Target, a carboxymuconolactone decarboxylase-like domain-containing protein from Friedmanniomyces endolithicus: MLVGLGEATQGVLPLDAREVVSLVCAAHFGSVYATQAHTEIAMKLKLLSHAQCQSITAGEKAEGMSEVGNLAYETAYFLLNVRGPLSQELWDQCLRAFGKEGTVGLVHYVALCTWTSIALNAAM

Starting binder, a nanobody: EVQLVESGGGVVQPGGSLRLSCAASGSTLSRRDVAWYRQAPGKQRELVALIEYGDDTNSADSVKGRFTISRVNAKDTVYLQMNSLRPEDTALYYCYMLISLGPFYGAYWGQGTLVTVSS

Structure prediction before any mutation:
Amino acid sequence: MLVGLGEATQGVLPLDAREVVSLVCAAHFGSVYATQAHTEIAMKLKLLSHAQCQSITAGEKAEGMSEVGNLAYETAYFLLNVRGPLSQELWDQCLRAFGKEGTVGLVHYVALCTWTSIALNAAM
Amino acid sequence: EVQLVESGGGVVQPGGSLRLSCAASGSTLSRRDVAWYRQAPGKQRELVALIEYGDDTNSADSVKGRFTISRVNAKDTVYLQMNSLRPEDTALYYCYMLISLGPFYGAYWGQGTLVTVSS
């Protein structure tokens, strides 16, 4: 079930957006391991610069990202840090940028990374 | 156990073409983020081309227009079509596959296939 959710969300999200979410979650849950791993992945695949990865893991929005990268950051940050429902403004921006399937995929990918991060922290 | 195996390397004259193949054991290459890298003597590995899970592709500027990454699901194989080859394309070419579920990830490298472009 978890692998199936991962496959469904990966099919509808650009890889740069997926790496942004991974880094936001890694920083949020305090995983030095995941932060280092995803920084390396993002740089090796030329998805994000080192400076961009450092900004994200410091809890800041990076400069110079694509529109989908910016929205992935804002949405992941909001879902992790702001109580209550996702803002209508962010939802509408995501719909315009990702479409319906991509927006649902983005939200579920944040949930997936959250679930796996909690499980990892509990097991360690 | 995931293993990636490249094939199709060889010696070719400038201006020629080669097609590299990457196959996996212990996993599938369909629905994966897969890339080709190369490493010339004395240099670091550099990204050549990427095919994402959803089949979007991108190529490095140095090979754009000459190299094309593709995937054939029926054969569970990722290819690198290399056209208009130049001596500076001489390198060991590696297949790379990423599987990621947030903090749980696997990054896999093949052993490489050698491409030599020379007269």

The site was largely helical, combining polar target residues such as E7, Q10, R18, H38 and K44 with hydrophobic ones such as L15, I41, L45 and L120. All structures and outcomes were computed rather than measured. Residues were numbered sequentially along each chain, without an antibody numbering scheme. Each candidate was built on and compared with the running best, initially the starting binder.

The first candidate combined A35L, E52V and L101N. Binder A35 in CDR1 grazed target L45, E52 in CDR2 lay against L15 and hydrogen-bonded to its backbone, and the backbone of L101 in CDR3 bonded to T116. Introducing the three greatly lowered predicted affinity. No reliable pose emerged; valine could not have kept a side-chain hydrogen bond at 52, but the cause was not isolated.

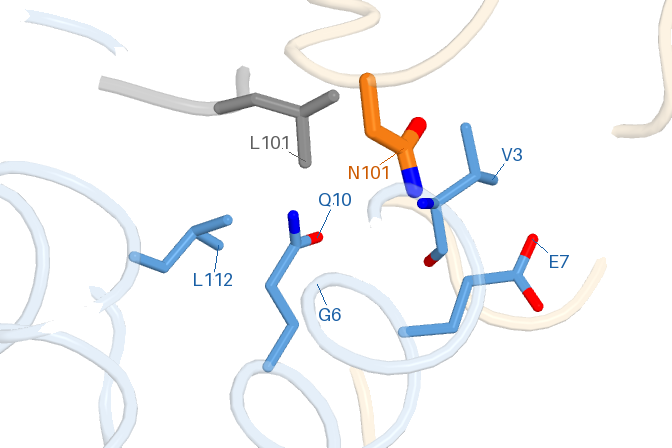
L101N overlaid on the starting pose near target Q10 and L112, with the old side chain gray, the new one orange and target residues blue. Throughout, dashed lines are the polar contacts of just the one model drawn; a bond that most other predictions lack is treated as absent in the text.

G102N and F104L altered CDR3, where the glycine backbone bonded to target H38 and the phenylalanine rested on T116 and L120. Against the running best, the prediction was far worse. The binder could not be placed with confidence. Asparagine may have crowded the loop, or leucine covered less hydrophobic surface.

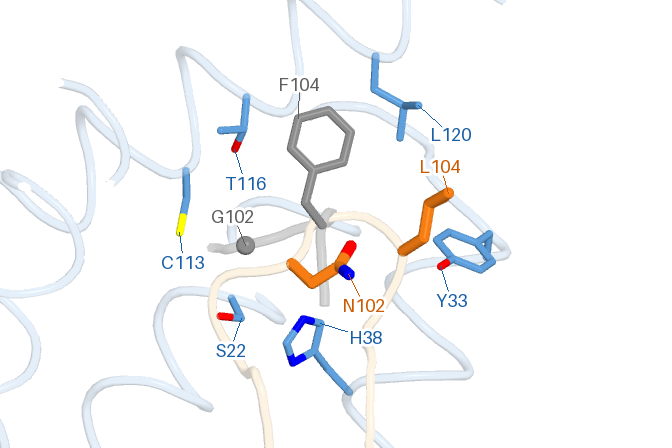
G102N and F104L overlaid on the starting pose near target H38, T116 and L120.

E52Y, L98I and P103Y replaced the glutamate at target L15, a CDR3 leucine touching I41, and a CDR3 proline against T116, S117 and L120. This candidate was predicted to bind far less well than the running best. Its placement was uncertain, and added aromatic bulk was only one possible explanation.

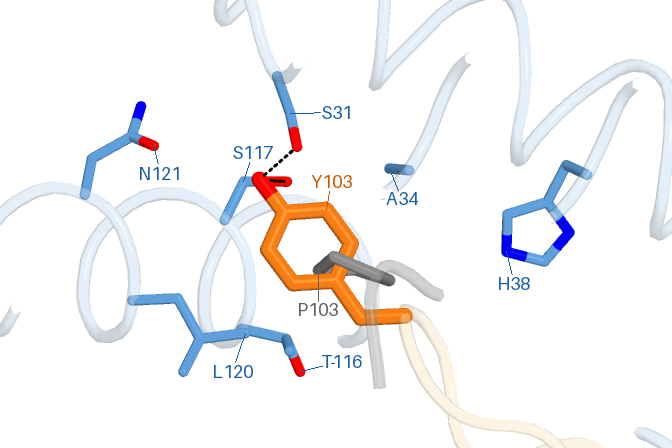
P103Y near target T116, S117 and L120.

D33F and G102Y changed a CDR1 aspartate, which touched target L15 and formed a salt bridge with R18, and the glycine at H38. Predicted binding went down. No dependable complex was obtained, though phenylalanine could not have paired with R18 as the acid did.

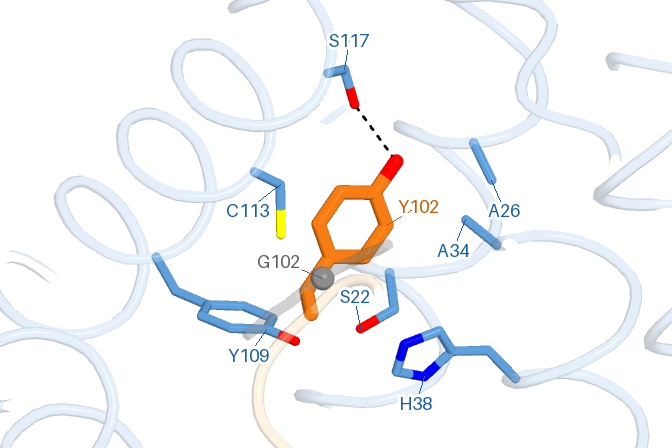
G102Y near target S22, H38 and C113.

A35E, L50I and Y96N involved the alanine near target L45, a CDR2 leucine on L15, and a tyrosine at the base of CDR3 resting on L45. When they were introduced, modelled binding was severely weakened. The pose was unresolved; placing polar groups beside target L45 was plausibly unfavorable.

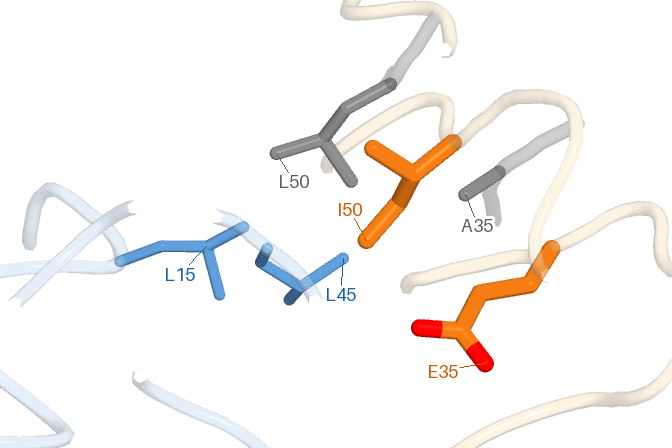
L50I and A35E near target L15 and L45.

D55G in CDR2 and G106F in CDR3 replaced residues with no persistent target contact. Swapping them in left a binder predicted to be about equally good, and they were not retained. Neither new residue engaged the target. Elsewhere, binder R32 gained a salt bridge with E7 while CDR3 lost contacts with T116, S117 and Y33, changes that may have offset each other.

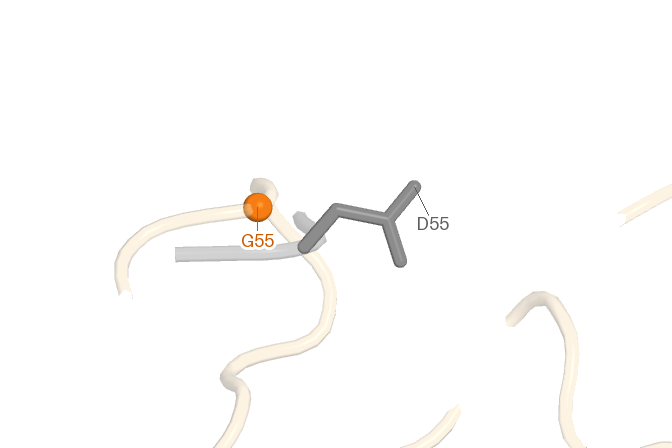
D55G, with no target residue close enough to be drawn.

G102S and Y105D changed the glycine at target H38 and a CDR3 tyrosine lying across Y33, A37 and I41. The pair sharply lowered predicted affinity. No credible pose resulted. A short, charged aspartate seemed ill suited to that nonpolar patch, although the serine may also have contributed.

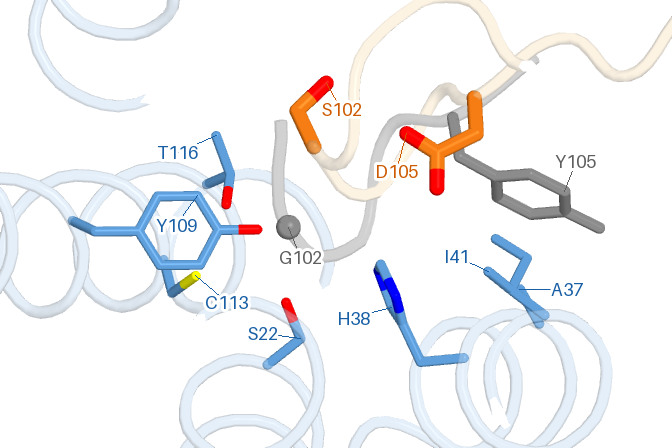
Y105D and G102S near target A37, H38 and I41.

Y96W alone enlarged the aromatic side chain on target L45. The computed result was worse than the running best. Without a trustworthy pose, the reason remained tentative: the larger indole may not have fitted where tyrosine did.

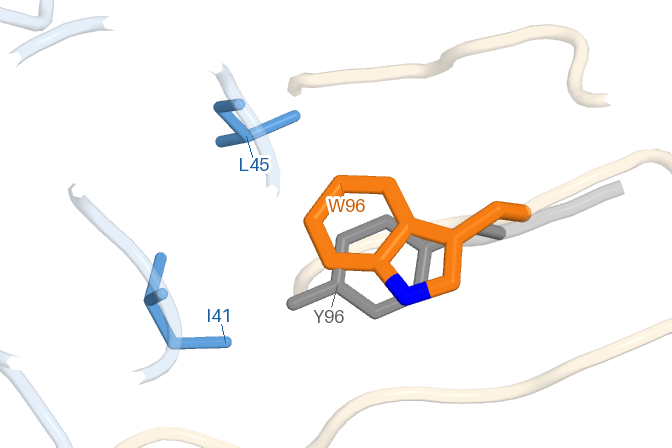
Y96W near target I41 and L45.

L50K replaced the leucine against target L15. The binder bearing it was expected to hold the target less well. Its position on the target was uncertain, but a charge probably suited this hydrophobic contact poorly.

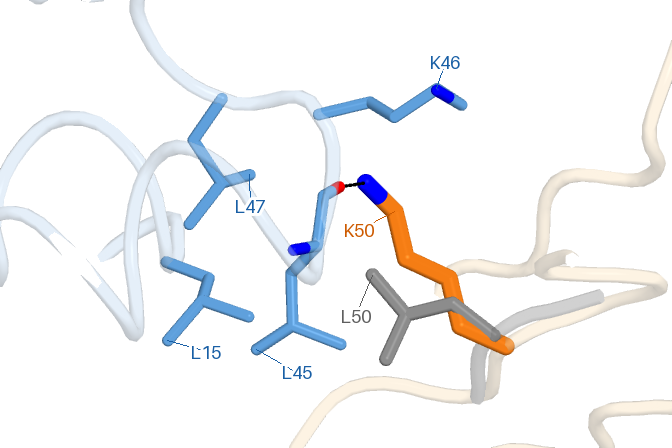
L50K near target L15, L45 and K46.

P103K replaced the proline against target T116, S117 and L120. Predicted binding fell. The complex was again poorly defined, and a long, charged side chain was probably hard to accommodate among these uncharged helical residues.

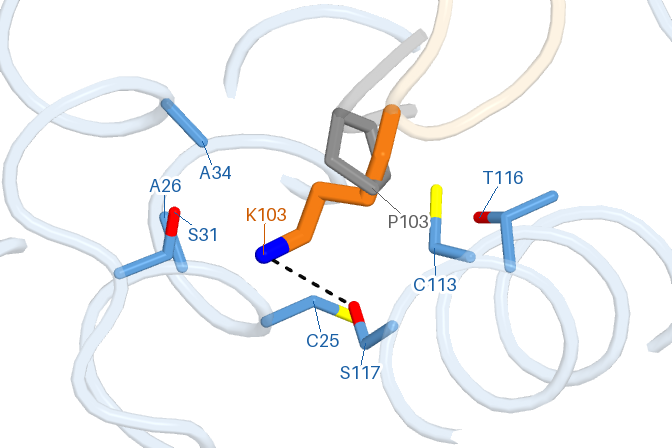
P103K near target A34, C113, T116 and S117.

Y53I and L101V came next. The CDR2 tyrosine lay on target E7, Q10 and G11 and bonded to the E7 backbone, while L101 made its backbone bond to T116. With both introduced, predicted binding improved, and this candidate became the running best. I53 touched Q10, G11 and R18, and V101 met L112. Compact, branched side chains may have fitted well enough to outweigh the lost hydrogen bonds, though their contributions could not be separated.

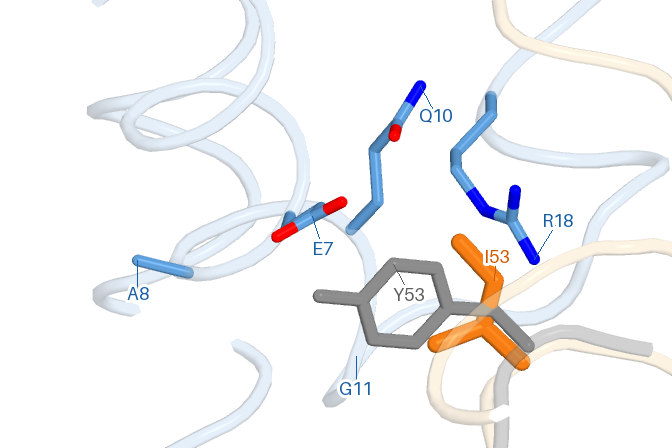
Y53I near target E7, Q10, G11 and R18.

L98Y replaced the CDR3 leucine that touched target I41. The swap gave a stronger predicted binder and was carried forward. Y98 reached L15, E19, I41 and L45 and hydrogen-bonded to E19 and H38, while binder V101 gained contact and a backbone bond with T116. Tyrosine probably suited this mixed surface by offering a ring to the hydrophobic residues and a hydroxyl to the polar ones.

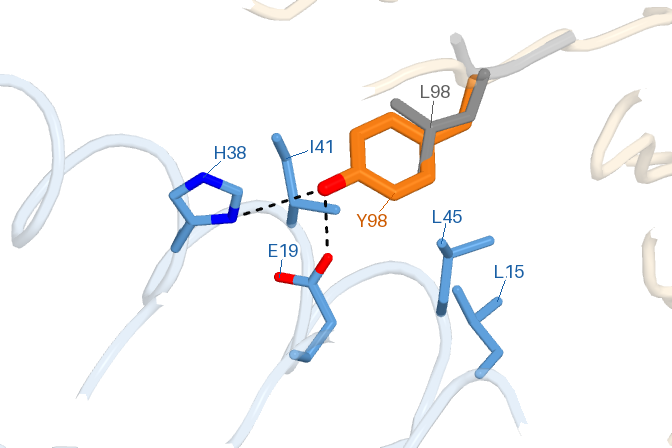
L98Y near target L15, E19, H38, I41 and L45.

P103V replaced the proline on target T116, S117 and L120. It raised predicted affinity and joined the running best. V103 nestled against S22, A34, C113 and T116, with backbone hydrogen bonds to H38 and T116. Binder S100 added a bond to Q10, and V101 shifted from L112 and T116 to L2. Valine likely helped by freeing the backbone amide that proline blocks while remaining small and nonpolar, unlike lysine or tyrosine.

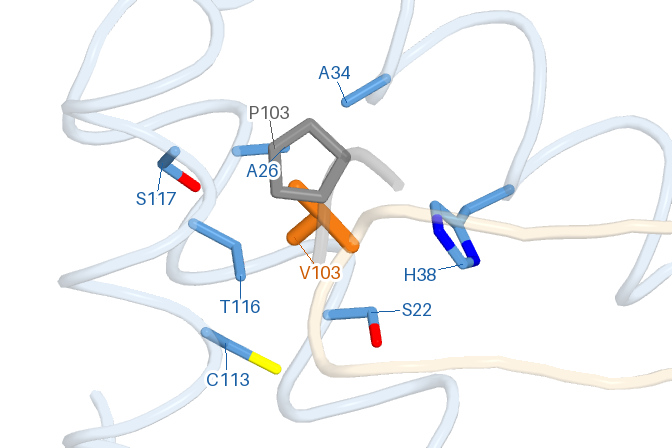
P103V near target S22, A34, H38, C113 and T116.

L50Y and Y105A changed the leucine on target L15 and the tyrosine that covered Y33, A37 and I41 and by then hydrogen-bonded to Y33. Relative to the running best, the prediction was worse. Y50 touched both L15 and L45, but A105 made only a backbone bond to Y33, and binder I53, Y98 and V103 each lost some contact. Removing the ring at 105 may have cost more than any gain at 50.

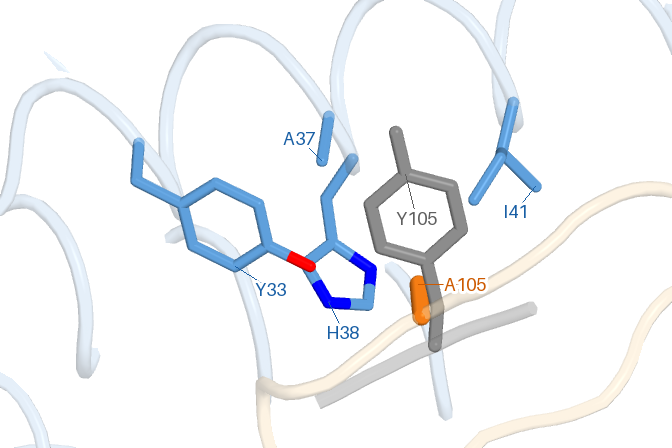
Y105A near target Y33, A37 and I41.

Y96V shortened the residue that now lay against target K44 and L45. This binder was predicted to attach far less well. V96 made no lasting contact, framework Y37 moved from K44 to L45, and I53 and Y98 lost R18 and L15, respectively. Valine was apparently too short to support this edge of the interface.

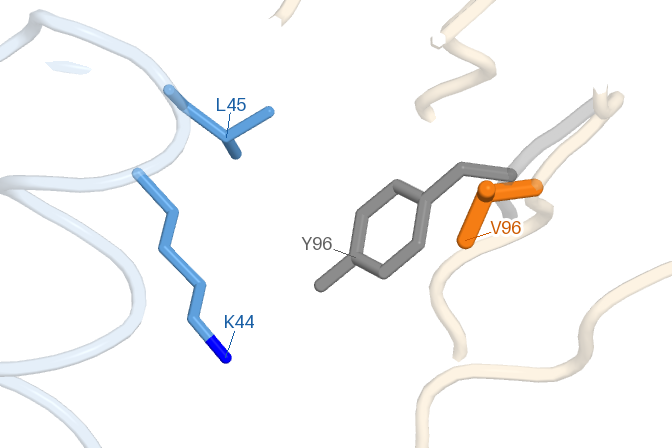
Y96V near target K44 and L45.

I53D, G102A and Y105N replaced the isoleucine on target Q10 and R18, the glycine skimming S22, H38, Y109, L112, C113 and T116, and the tyrosine on Y33, A37 and I41. Predicted binding dropped steeply. D53 bonded to the G11 backbone, A102 bonded to H38 and pressed on L112, C113 and T116, and N105 touched only H38. Binder L50 lost L15, and V103 lost S22 and A34. The new contacts probably failed to compensate for the hydrophobic packing surrendered.

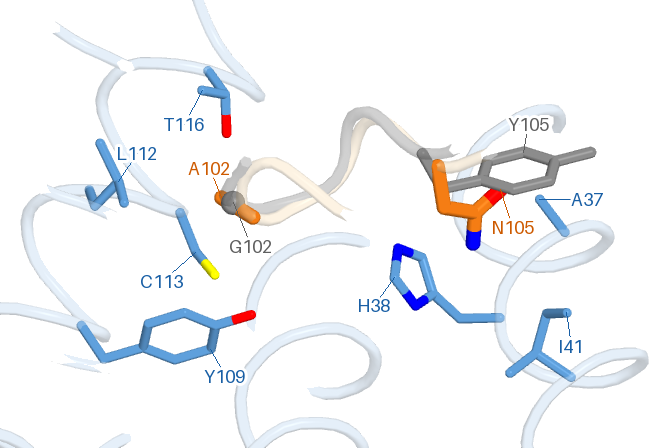
G102A and Y105N near target H38, I41, L112 and T116.

G54N, S100H and A107E were introduced together. G54 in CDR2 brushed target G11; in CDR3, S100 hydrogen-bonded to Q10 and A107 had no regular partner. Modelled binding improved, and all three were kept. N54 remained marginal, whereas H100 lay against and hydrogen-bonded to Q10, R18 and Y109, and E107 touched I41 and formed a salt bridge with K44. Binder I53, V101 and G102 also gained contacts, though Y98 lost L45. The polar ring and the charge pair were plausible contributors, but neither was tested alone.

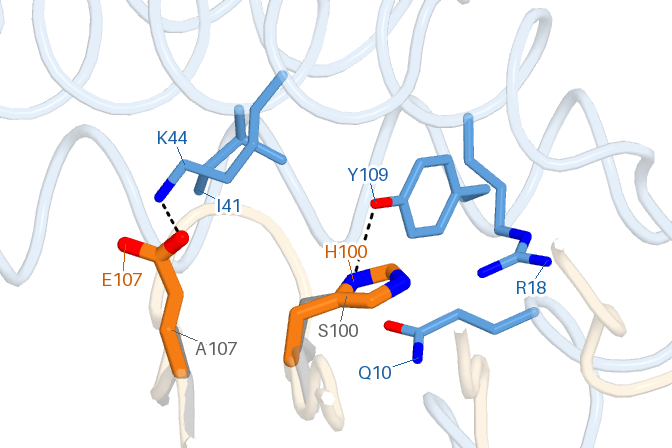
S100H and A107E near target Q10, R18, K44 and Y109.

Y96E put an acid in place of the tyrosine on target K44 and L45. The swap left a far weaker predicted binder. E96 formed a salt bridge with K44, as did binder R32 with E7, but the L45 contact disappeared, Y37 lost its bond to the K44 backbone, and Y98 lost L15 and its bond to E19. Together with the tryptophan and valine results, this suggested that position 96 required a ring of about tyrosine's size.

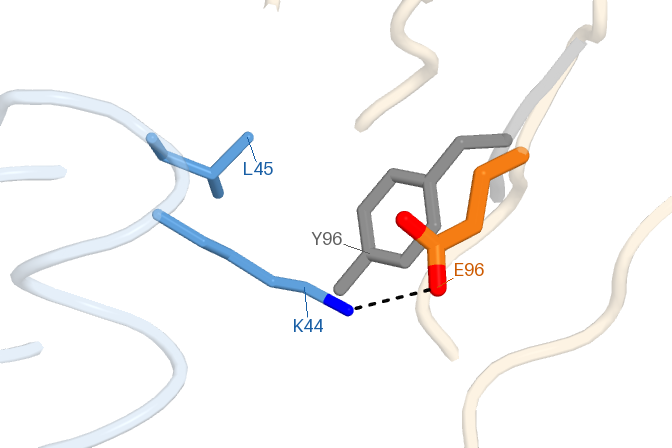
Y96E near target K44 and L45.

The best design overall carried Y53I, G54N, L98Y, S100H, V101 in place of L101, P103V and A107E. It was predicted to bind far better than the start, with a confidently modelled interface.

Final sequence: EVQLVESGGGVVQPGGSLRLSCAASGSTLSRRDVAWYRQAPGKQRELVALIEINDDTNSADSVKGRFTISRVNAKDTVYLQMNSLRPEDTALYYCYMYIHVGVFYGEYWGQGTLVTVSS

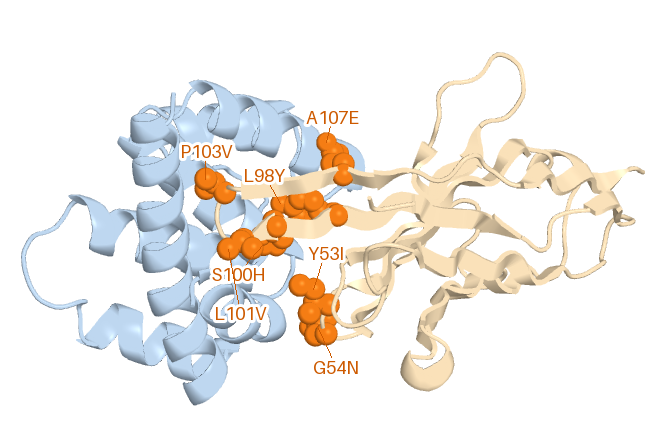
The final complex, with the target pale blue, the binder pale orange and side chains differing from the start as orange spheres.

The predictions favored an interface carried mainly by CDR3. The clearest preferences, from single replacements, were tyrosine at binder 96 against target K44 and L45, tyrosine at 98 spanning L15, E19 and I41, and a small nonpolar residue with a free backbone amide at 103. Combined replacements supported branched hydrophobes at 53 and 101, histidine at 100 among target Q10, R18 and Y109, and glutamate at 107 opposite K44. They were also consistent with keeping glycine at 102 and aromatic rings at 104 and 105, although none of these was varied alone. Around this core, binder R31 and D33 paired with target E7 and R18, L50 and E52 covered L15, and framework Y37 and L47 met K44 through K46.

The predictions disfavored lysine at binder 50 or 103, every tested substitute for Y96, and combinations that enlarged G102 or shrank Y105. Added polar contacts accompanied predicted gains where hydrophobic packing was largely preserved, but did not rescue candidates that gave it up.